Designing a minibinder against a PAS domain-containing protein

The target is a PAS domain-containing protein from Nisaea sp., possibly just one domain of it: MPMDISNLRSDEAQWFLKFYRSQLSAGSAVPSKEALMPEVLMPVLSTIFIVEAPPQGFFFRLFGTKIADIIGREHSKRFMHEVLEESDFNHVNTMLTRCLAEPIVIATTERVVYSKQEWSQIEVIRCPFADAEGVPRYVAGTLSRVSTEHCTGISATTDRQTTWFERDDAPRVVIPLGAI

The starting binder is: ETPYQRFFREVRPHLKEPIRKVRERYGESLSEEDALLAIFSSEEVQKWIRDVLEGRAKKHGLPRDLQ

Modelled complex:
């Protein structure tokens, strides 16, 4: 299926993808991290995360307070290995690594479980951004709640589906930016 | 220029103390732009911005959490 912005479920993800594409212009280059300006991102900034990839591991530079409220944890200024349990770490580490290496835009639908019978479905979009030398070293995007339901026996970290990719040409359904 | 960009331009000169407090909390090596991202990533601040733009609050009255 051709991927379109309307395939994203949350307004914040749709907004962010429009923003991301506007930063690509006619080039196939990953947009600069400098595009992540407070005055530009302001409409959705409480749902924004920014992750940096230093040699020590992925680091949460920004973690909007609405995200913290949704997942029940604050991750700002923490390394990913410090705040994510092993299964979540492995999933997110794979997504971030692929996002930067190919590079590619990835959207997922996931569940956050609060209790035996209460959970939220969330949508996460991840977009790669480049450092001053043009190397993809940052991932930014949004995390939004798209539904709340009751459930039994499902952990916060286990029921993930990929709902959208910029392009579907890999075993894990990811889109290279060069194909846009 | 969007209403959010105009709002930011008008409010930024008044954010020196909030920026300093964020740097005290997260480290003085934090750039001014990173401090501003942190300030505006708060849902309380986002609500304040919406209230100002919709005429329910004044842009000169920073939220208590920014003071």
């Amino acid at each position: 299926m051709p991927m379109d912005i309307s395939n994203l479920r949350s307004d914040e993800a749709q907004w962010f993808l429009k923003f991301y594409r506007s930063q690509l212009s006619a080039g196939s280059a990953v947009p600069s991290k400098e595009a992540l300006m407070p005055e530009v991102l302001m409409p959705v900034l409480s749902t924004i995360f920014i992750v940096e990839a230093p040699p020590q591991g992925f680091f949460f530079r920004l973690f909007g307070t609405k995200i913290a409220d949704i997942i029940g944890r604050e991750h700002s200024k923490r390394f990913m290995h410090e705040v994510l349990e092993e299964s979540d770490f492995n999933h997110v580490n794979t997504m971030l690594t692929r996002c930067l290496a190919e590079p590619i835009v990835i959207a997922t639908t996931e569940r956050v479980v609060y209790s035996k019978q209460e959970w939220s479905q969330i949508e996460v979009i991840r977009c790669p951004f480049a450092d001053a030398e043009g190397v993809p070293r940052y991932v930014a995007g949004t995390l939004s709640r798209v539904s709340t339901e009751h459930c039994t026996g499902i952990s916060a970290t286990t029921d993930r589906q990929t709902t959208w990719f910029e392009r579907d040409d890999a075993p894990r359904v990811v889109i290279p930016l060069g194909a846009i | 220029e969007t209403p959010y960009q105009r709002f930011f331009r008008e409010v930024r000169p008044h954010l020196k103390e909030p920026i300093r407090k964020v740097r005290e909390r997260y480290g003085e090596s934090l750039s001014e732009e990173d401090a501003l991202l942190a300030i505006f990533s708060s849902e309380e601040v986002q609500k304040w911005i919406r209230d100002v733009l919709e005429g329910r609050a004044k842009k000169h009255g920073l939220p208590r959490d920014l003071q």

However believable they seem, all the structures and binding effects here are computed, not measured.

1. What does p.Ser41Asn+p.Ile49Ser do to the starting binder? Its loop residue Ser41 rests on target Leu45 and Leu62 and hydrogen-bonds to target Thr65, while its Ile49, in helix 3, lies against target Met42. The pair is predicted to boost binding greatly and becomes the working design, the basis for further mutations. Asn41 keeps the Leu62 contact and hydrogen-bonds to the target backbone at Phe63 and Thr65. Ser49 only grazes Met42, and binder Glu43 loses its hydrogen bonds to the target. The amide's grip on the backbone may explain the gain, though neither mutation is tested alone.

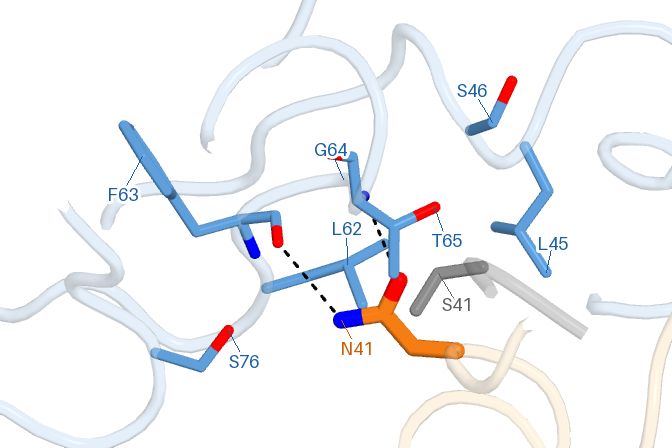
Binder p.Ser41Asn, old side chain gray and new orange, with target residues including Leu62, Phe63 and Thr65 in blue. Each close-up shows one of several predicted models, with close polar atoms joined by dashes; only those that persist from model to model count as bonds in the text.

2. Does p.Leu66Phe matter, at a binder loop position with no steady target contact? Predicted affinity is lower, so Leu66 stays. Phe66 makes no lasting contact either. Elsewhere, binder Asn41 gains a backbone hydrogen bond to target Thr65 and binder Glu33 leaves target Pro38, but these shifts do not clearly explain the result.

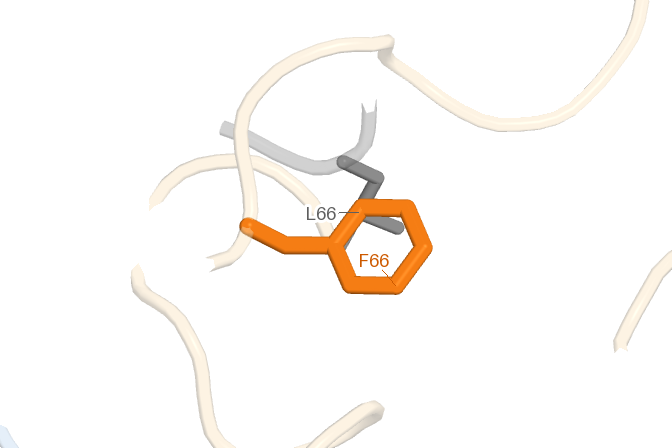
Binder p.Leu66Phe, the old binder laid onto the new pose, with no target residue near enough to draw.

3. How does p.Asn41Tyr fare, putting a ring where the binder's amide meets target Leu62 and the backbone of Phe63 and Thr65? It is predicted to bind far worse and is dropped. No reliable bound structure emerges, so new contacts cannot be read. Tyrosine is probably too bulky to reproduce asparagine's close hydrogen bonding.

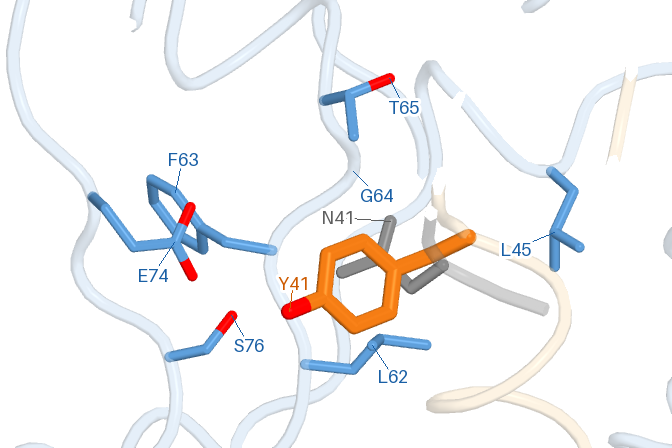
Binder p.Asn41Tyr with target Leu62, Phe63, Gly64 and Thr65.

4. What follows from p.Tyr4Leu+p.Leu37Phe? The binder's Tyr4, in helix 1, covers target Glu39, Met42 and Pro43, and its Leu37, in helix 2, touches target Pro38. Predicted affinity is much lower, and both mutations are discarded. The binder's placement becomes uncertain. Shrinking one hydrophobic side chain while enlarging another may spoil the fit, but this trial cannot divide the blame.

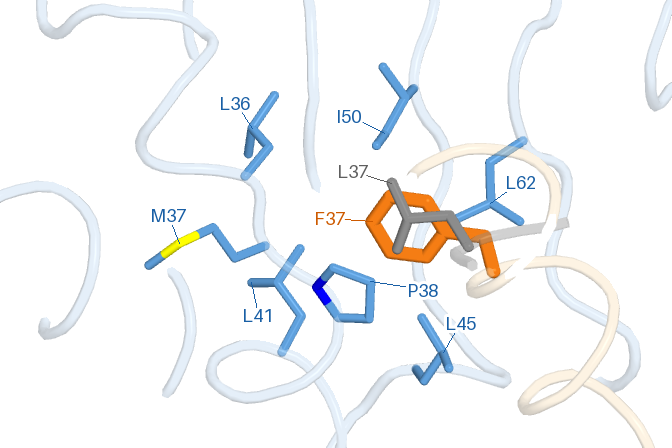
Binder p.Leu37Phe with target Pro38, Leu41, Leu45 and Leu62.

5. And what of p.Pro3Gly+p.Tyr4Leu? In the binder's first helix, Pro3 has no steady target contact, while Tyr4 lies over target Glu39, Met42 and Pro43. This variant is predicted to bind worse, leaving the working design unchanged. Leu4 reaches the same target residues and Gly3 remains out of contact. Leucine may cover the patch less fully than a ring, or glycine may loosen the start of the helix.

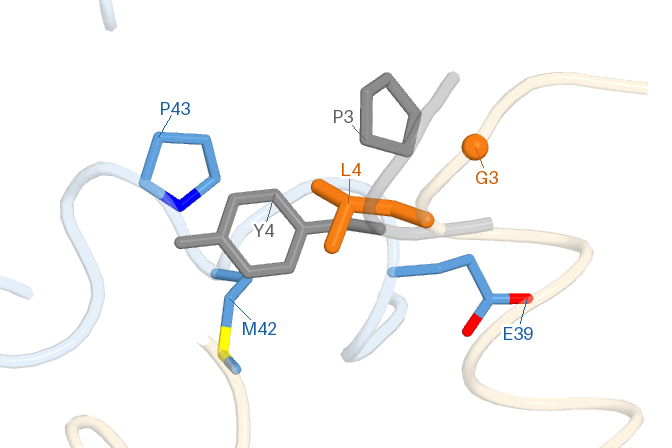
Binder p.Pro3Gly+p.Tyr4Leu with target Glu39, Met42 and Pro43.

6. What happens with p.Gln5Lys+p.Asp34Gln+p.Asn41Trp+p.Gln46Thr? Binder Gln5 touches target Glu39, binder Asp34 forms a salt bridge with target Arg61, and binder Asn41 holds the target backbone at Phe63 and Thr65. Binder Gln46 brushes target Leu45, Ser46 and Thr65. The set is predicted to diminish binding sharply and is not kept. There is no trustworthy complex to inspect. Tryptophan at 41 is a suspect, given the tyrosine result, as is the removal of Asp34's charge.

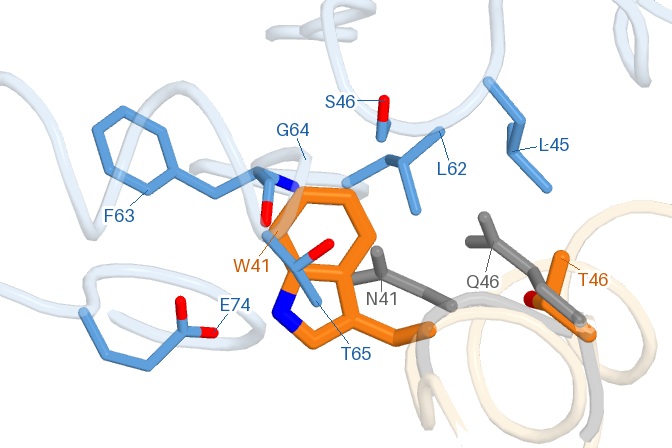
Binder p.Asn41Trp and p.Gln46Thr, laid onto the earlier design's pose, with target Ser46, Leu62, Phe63 and Thr65.

7. How does the target receive p.Tyr4Lys+p.Phe8Trp+p.Leu36Met+p.Phe40Gln? The binder's Tyr4, Phe8 and Phe40 all press on target Met42, and its Phe8 and Leu36 meet target Pro38. Predicted affinity is far lower, so the original residues remain. The variant finds no dependable position on the target. Polar lysine and glutamine probably make poor substitutes for rings around a greasy methionine, although the other mutations may contribute.

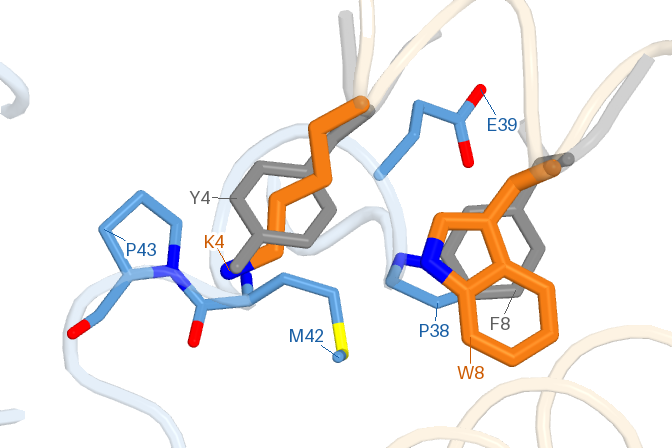
Binder p.Tyr4Lys and p.Phe8Trp, laid onto the earlier design's pose, with target Pro38, Glu39, Met42 and Pro43.

8. What about p.Tyr4Leu+p.Phe40Leu, which keeps both of these binder contacts with target Met42 hydrophobic? The pair is predicted to bind much worse and is set aside. Its bound arrangement is too uncertain to interpret. Since Leu4 still allows a defined complex in trial 5, Phe40 may matter in its own right. Aromatic faces pair well with methionine's sulfur, so hydrophobicity alone may not suffice.

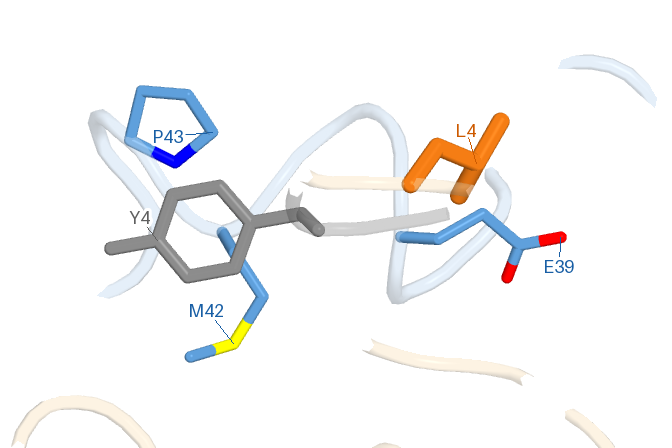
Binder p.Tyr4Leu, laid onto the earlier design's pose, with target Glu39, Met42 and Pro43.

9. Where does p.Leu37Lys+p.Phe40His+p.Asn41Leu+p.Gln46Met lead? Binder Leu37 and Phe40 sit on target Pro38 and Met42 respectively, binder Asn41 bonds to the target backbone, and binder Gln46 skims the area around target Ser46. The combination is predicted to diminish binding severely and is abandoned. No convincing complex forms. A likely reason is mismatched chemistry, with polar groups on hydrophobic surface and a leucine side chain that cannot hydrogen-bond.

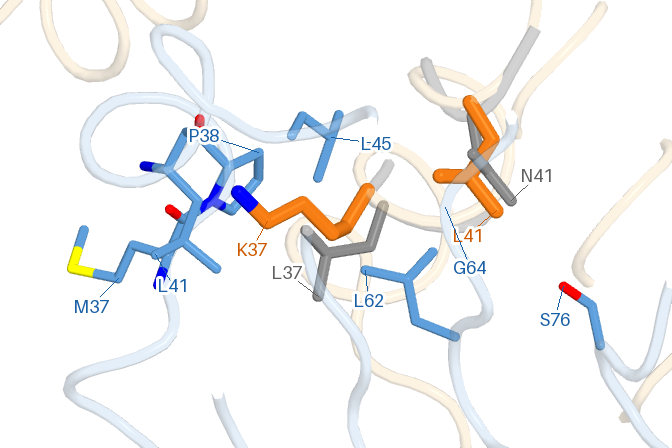
Binder p.Leu37Lys and p.Asn41Leu, laid onto the earlier design's pose, with target Pro38, Leu41, Leu45 and Leu62.

10. What is the effect of p.Leu30Phe, in a binder loop where leucine only just reaches target Lys77? It is predicted to boost binding and joins the working design. Phe30 settles against target Arg61, the backbone of binder Ser29 hydrogen-bonds to that arginine, and binder Leu37 gains contact with target Leu41. An aromatic ring suits arginine's flat, charged group, and may also steady the loop.

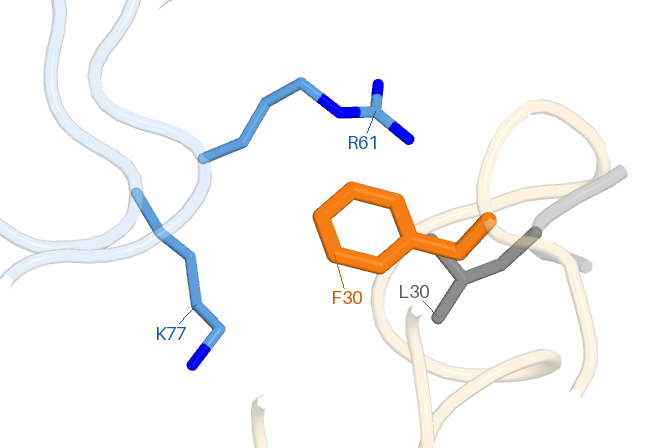
Binder p.Leu30Phe with target Arg61 and Lys77.

11. How does p.Glu33Asp+p.Val45Ala+p.Lys59Pro+p.Gly61Pro compare? Binder Glu33, in helix 2, touches target Met37 and Pro38, while the other replaced residues have no steady target contact. Predicted affinity is higher, and all four mutations are carried forward. Asp33 keeps Pro38 but sits near the like charge of target Glu39, which now forms a salt bridge with binder Arg12. Ala45, Pro59 and Pro61 make no lasting contact. The bridge may help, or the prolines may stiffen their loop, but no single mutation can be credited.

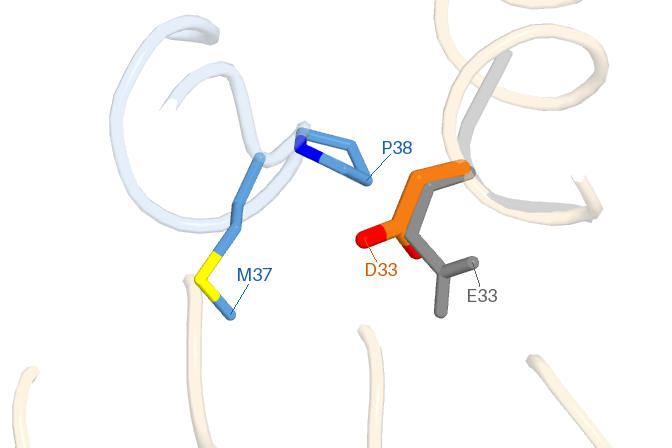
Binder p.Glu33Asp with target Met37 and Pro38.

12. What comes of p.Arg12Ile+p.Leu37Phe+p.Phe40Tyr+p.Asn41Arg? Binder Arg12 pairs with target Glu39, and binder Leu37 now lies against target Pro38, Leu41 and Leu62. The binder's Phe40 and Asn41 still hold target Met42 and the Phe63 and Thr65 backbone, respectively. The variant is predicted to bind far worse, and the working design stands. Its position on the target is unresolved. Isoleucine cannot make the salt bridge, and the larger side chains may crowd the center of the interface.

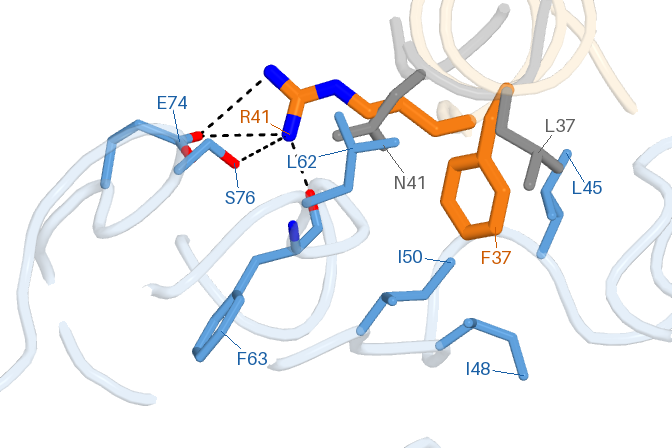
Binder p.Leu37Phe and p.Asn41Arg with target Leu45, Ile50, Leu62 and Phe63.

13. What if p.Phe40Gly+p.Asn41Gly removes the binder's ring from target Met42 and its amide from the target backbone at Phe63 and Thr65? Predicted affinity is much lower, and the pair is rejected. No credible bound structure remains. Glycine offers neither side-chain packing nor side-chain hydrogen bonds, and adjacent glycines may also fray the end of helix 2.

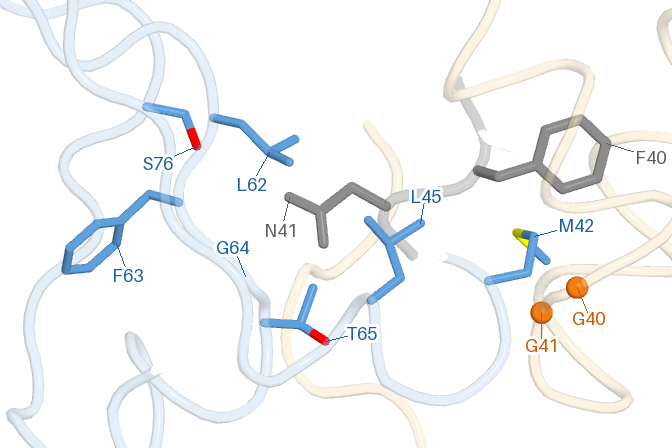
Binder p.Phe40Gly+p.Asn41Gly, laid onto the earlier design's pose, with target Met42, Leu62, Phe63 and Thr65.

14. How does p.Leu37Phe+p.Gln46Glu turn out? Binder Leu37 meets target Pro38, Leu41 and Leu62, and binder Gln46 lightly touches target Met42, Leu45, Ser46 and Thr65. The pair is predicted to diminish binding and is not adopted. Yet Phe37 extends its reach to target Leu36, Met37, Leu45 and Ile50, and Glu46 hydrogen-bonds to the backbone of target Ser46. These added contacts do not explain the loss. The ring may fit too tightly, or the new charge may be costly to shield from water.

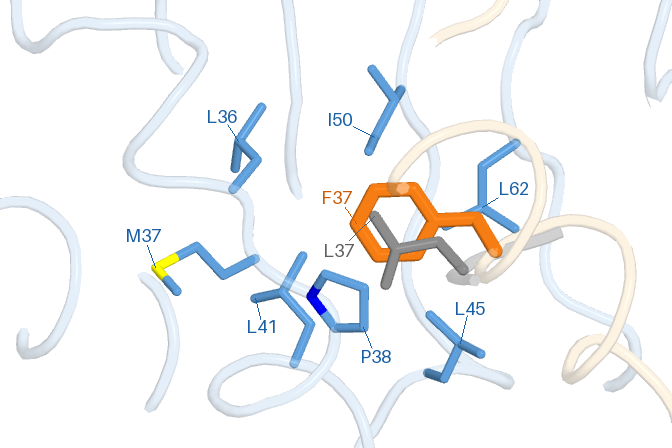
Binder p.Leu37Phe with target Pro38, Leu41, Leu45, Ile50 and Leu62.

15. What does p.Gln5Glu+p.Tyr26Leu+p.Phe30Leu+p.Asn41Ser bring? Binder Gln5 touches target Glu39, binder Tyr26 and Phe30 lean on target Lys77, and Phe30 also covers target Arg61. Binder Asn41 bonds to the target backbone at Phe63 and Thr65. The set is predicted to bind much worse and goes no further. Glu5 and Leu26 keep their partners, but Leu30 hardly reaches Arg61, and binder Ser29 loses its bond there. Ser41 bonds to Thr65 through its backbone and misses Phe63. Undoing mutations from trials 1 and 10 probably contributes, as may placing an acid beside Glu39.

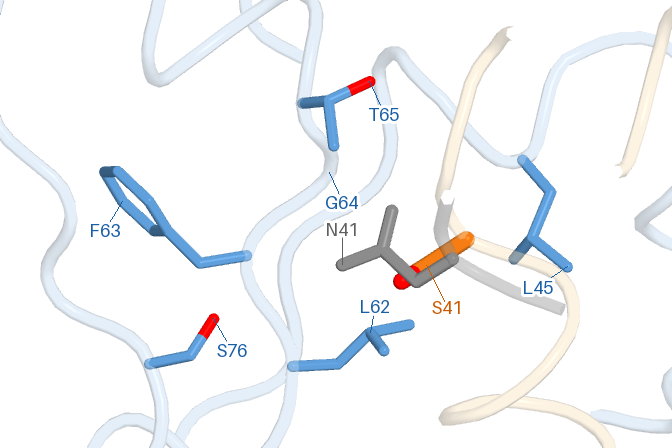
Binder p.Asn41Ser with target Leu62, Phe63 and Thr65.

16. Does p.Ser49Ala make a difference, where the binder's serine only grazes target Met42? Predicted affinity is essentially unchanged, and Ser49 stays. Alanine touches Met42 just as lightly, which suggests that the hydroxyl adds little.

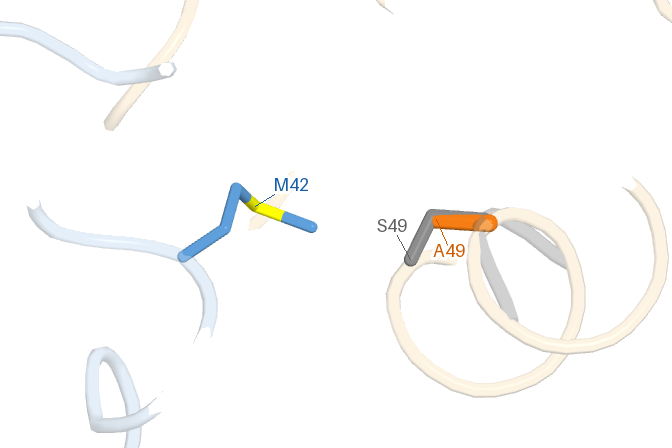
Binder p.Ser49Ala with target Met42.

The best design overall comes from trial 11 and is predicted to bind far better than the start. It carries p.Leu30Phe+p.Glu33Asp+p.Ser41Asn+p.Val45Ala+p.Ile49Ser+p.Lys59Pro+p.Gly61Pro, and its sequence is: ETPYQRFFREVRPHLKEPIRKVRERYGESFSEDDALLAIFNSEEAQKWSRDVLEGRAKPHPLPRDLQ

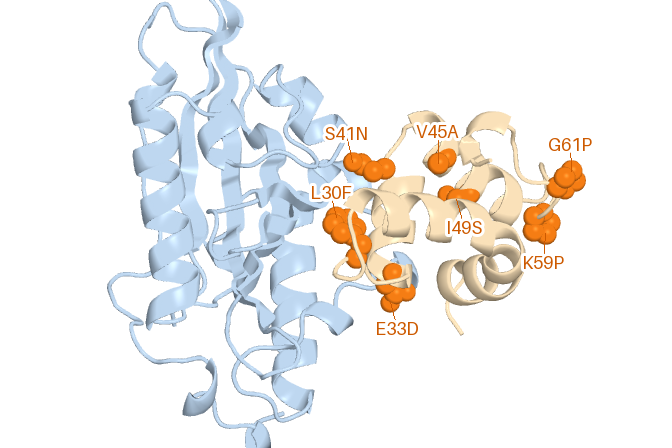
The whole final complex, target pale blue and binder pale orange, with side chains that differ from the start as orange spheres.

The predictions favor a binder that covers the target's hydrophobic patch around Pro38 and Met42, using aromatic rings at binder positions 4, 8 and 40 and leucines at 36 and 37. Beside this patch, they favor a compact amide at binder position 41, where asparagine can hydrogen-bond to the target backbone at Phe63 and Thr65.

At the charged rim, the favored design lays Phe30 against target Arg61 and Tyr26 against target Lys77. Its Asp34 forms salt bridges with target Lys33 and Arg61, and its Arg12 with target Glu39. Binder position 49 accepts serine or alanine equally well.

The predictions argue against bulk at binder position 41, against smaller or polar replacements for the rings around target Met42, and against phenylalanine at binder position 37, despite its wider reach. Much of this rests on combined mutations. The clearest single-position evidence supports phenylalanine over leucine at 30 and asparagine over tyrosine at 41.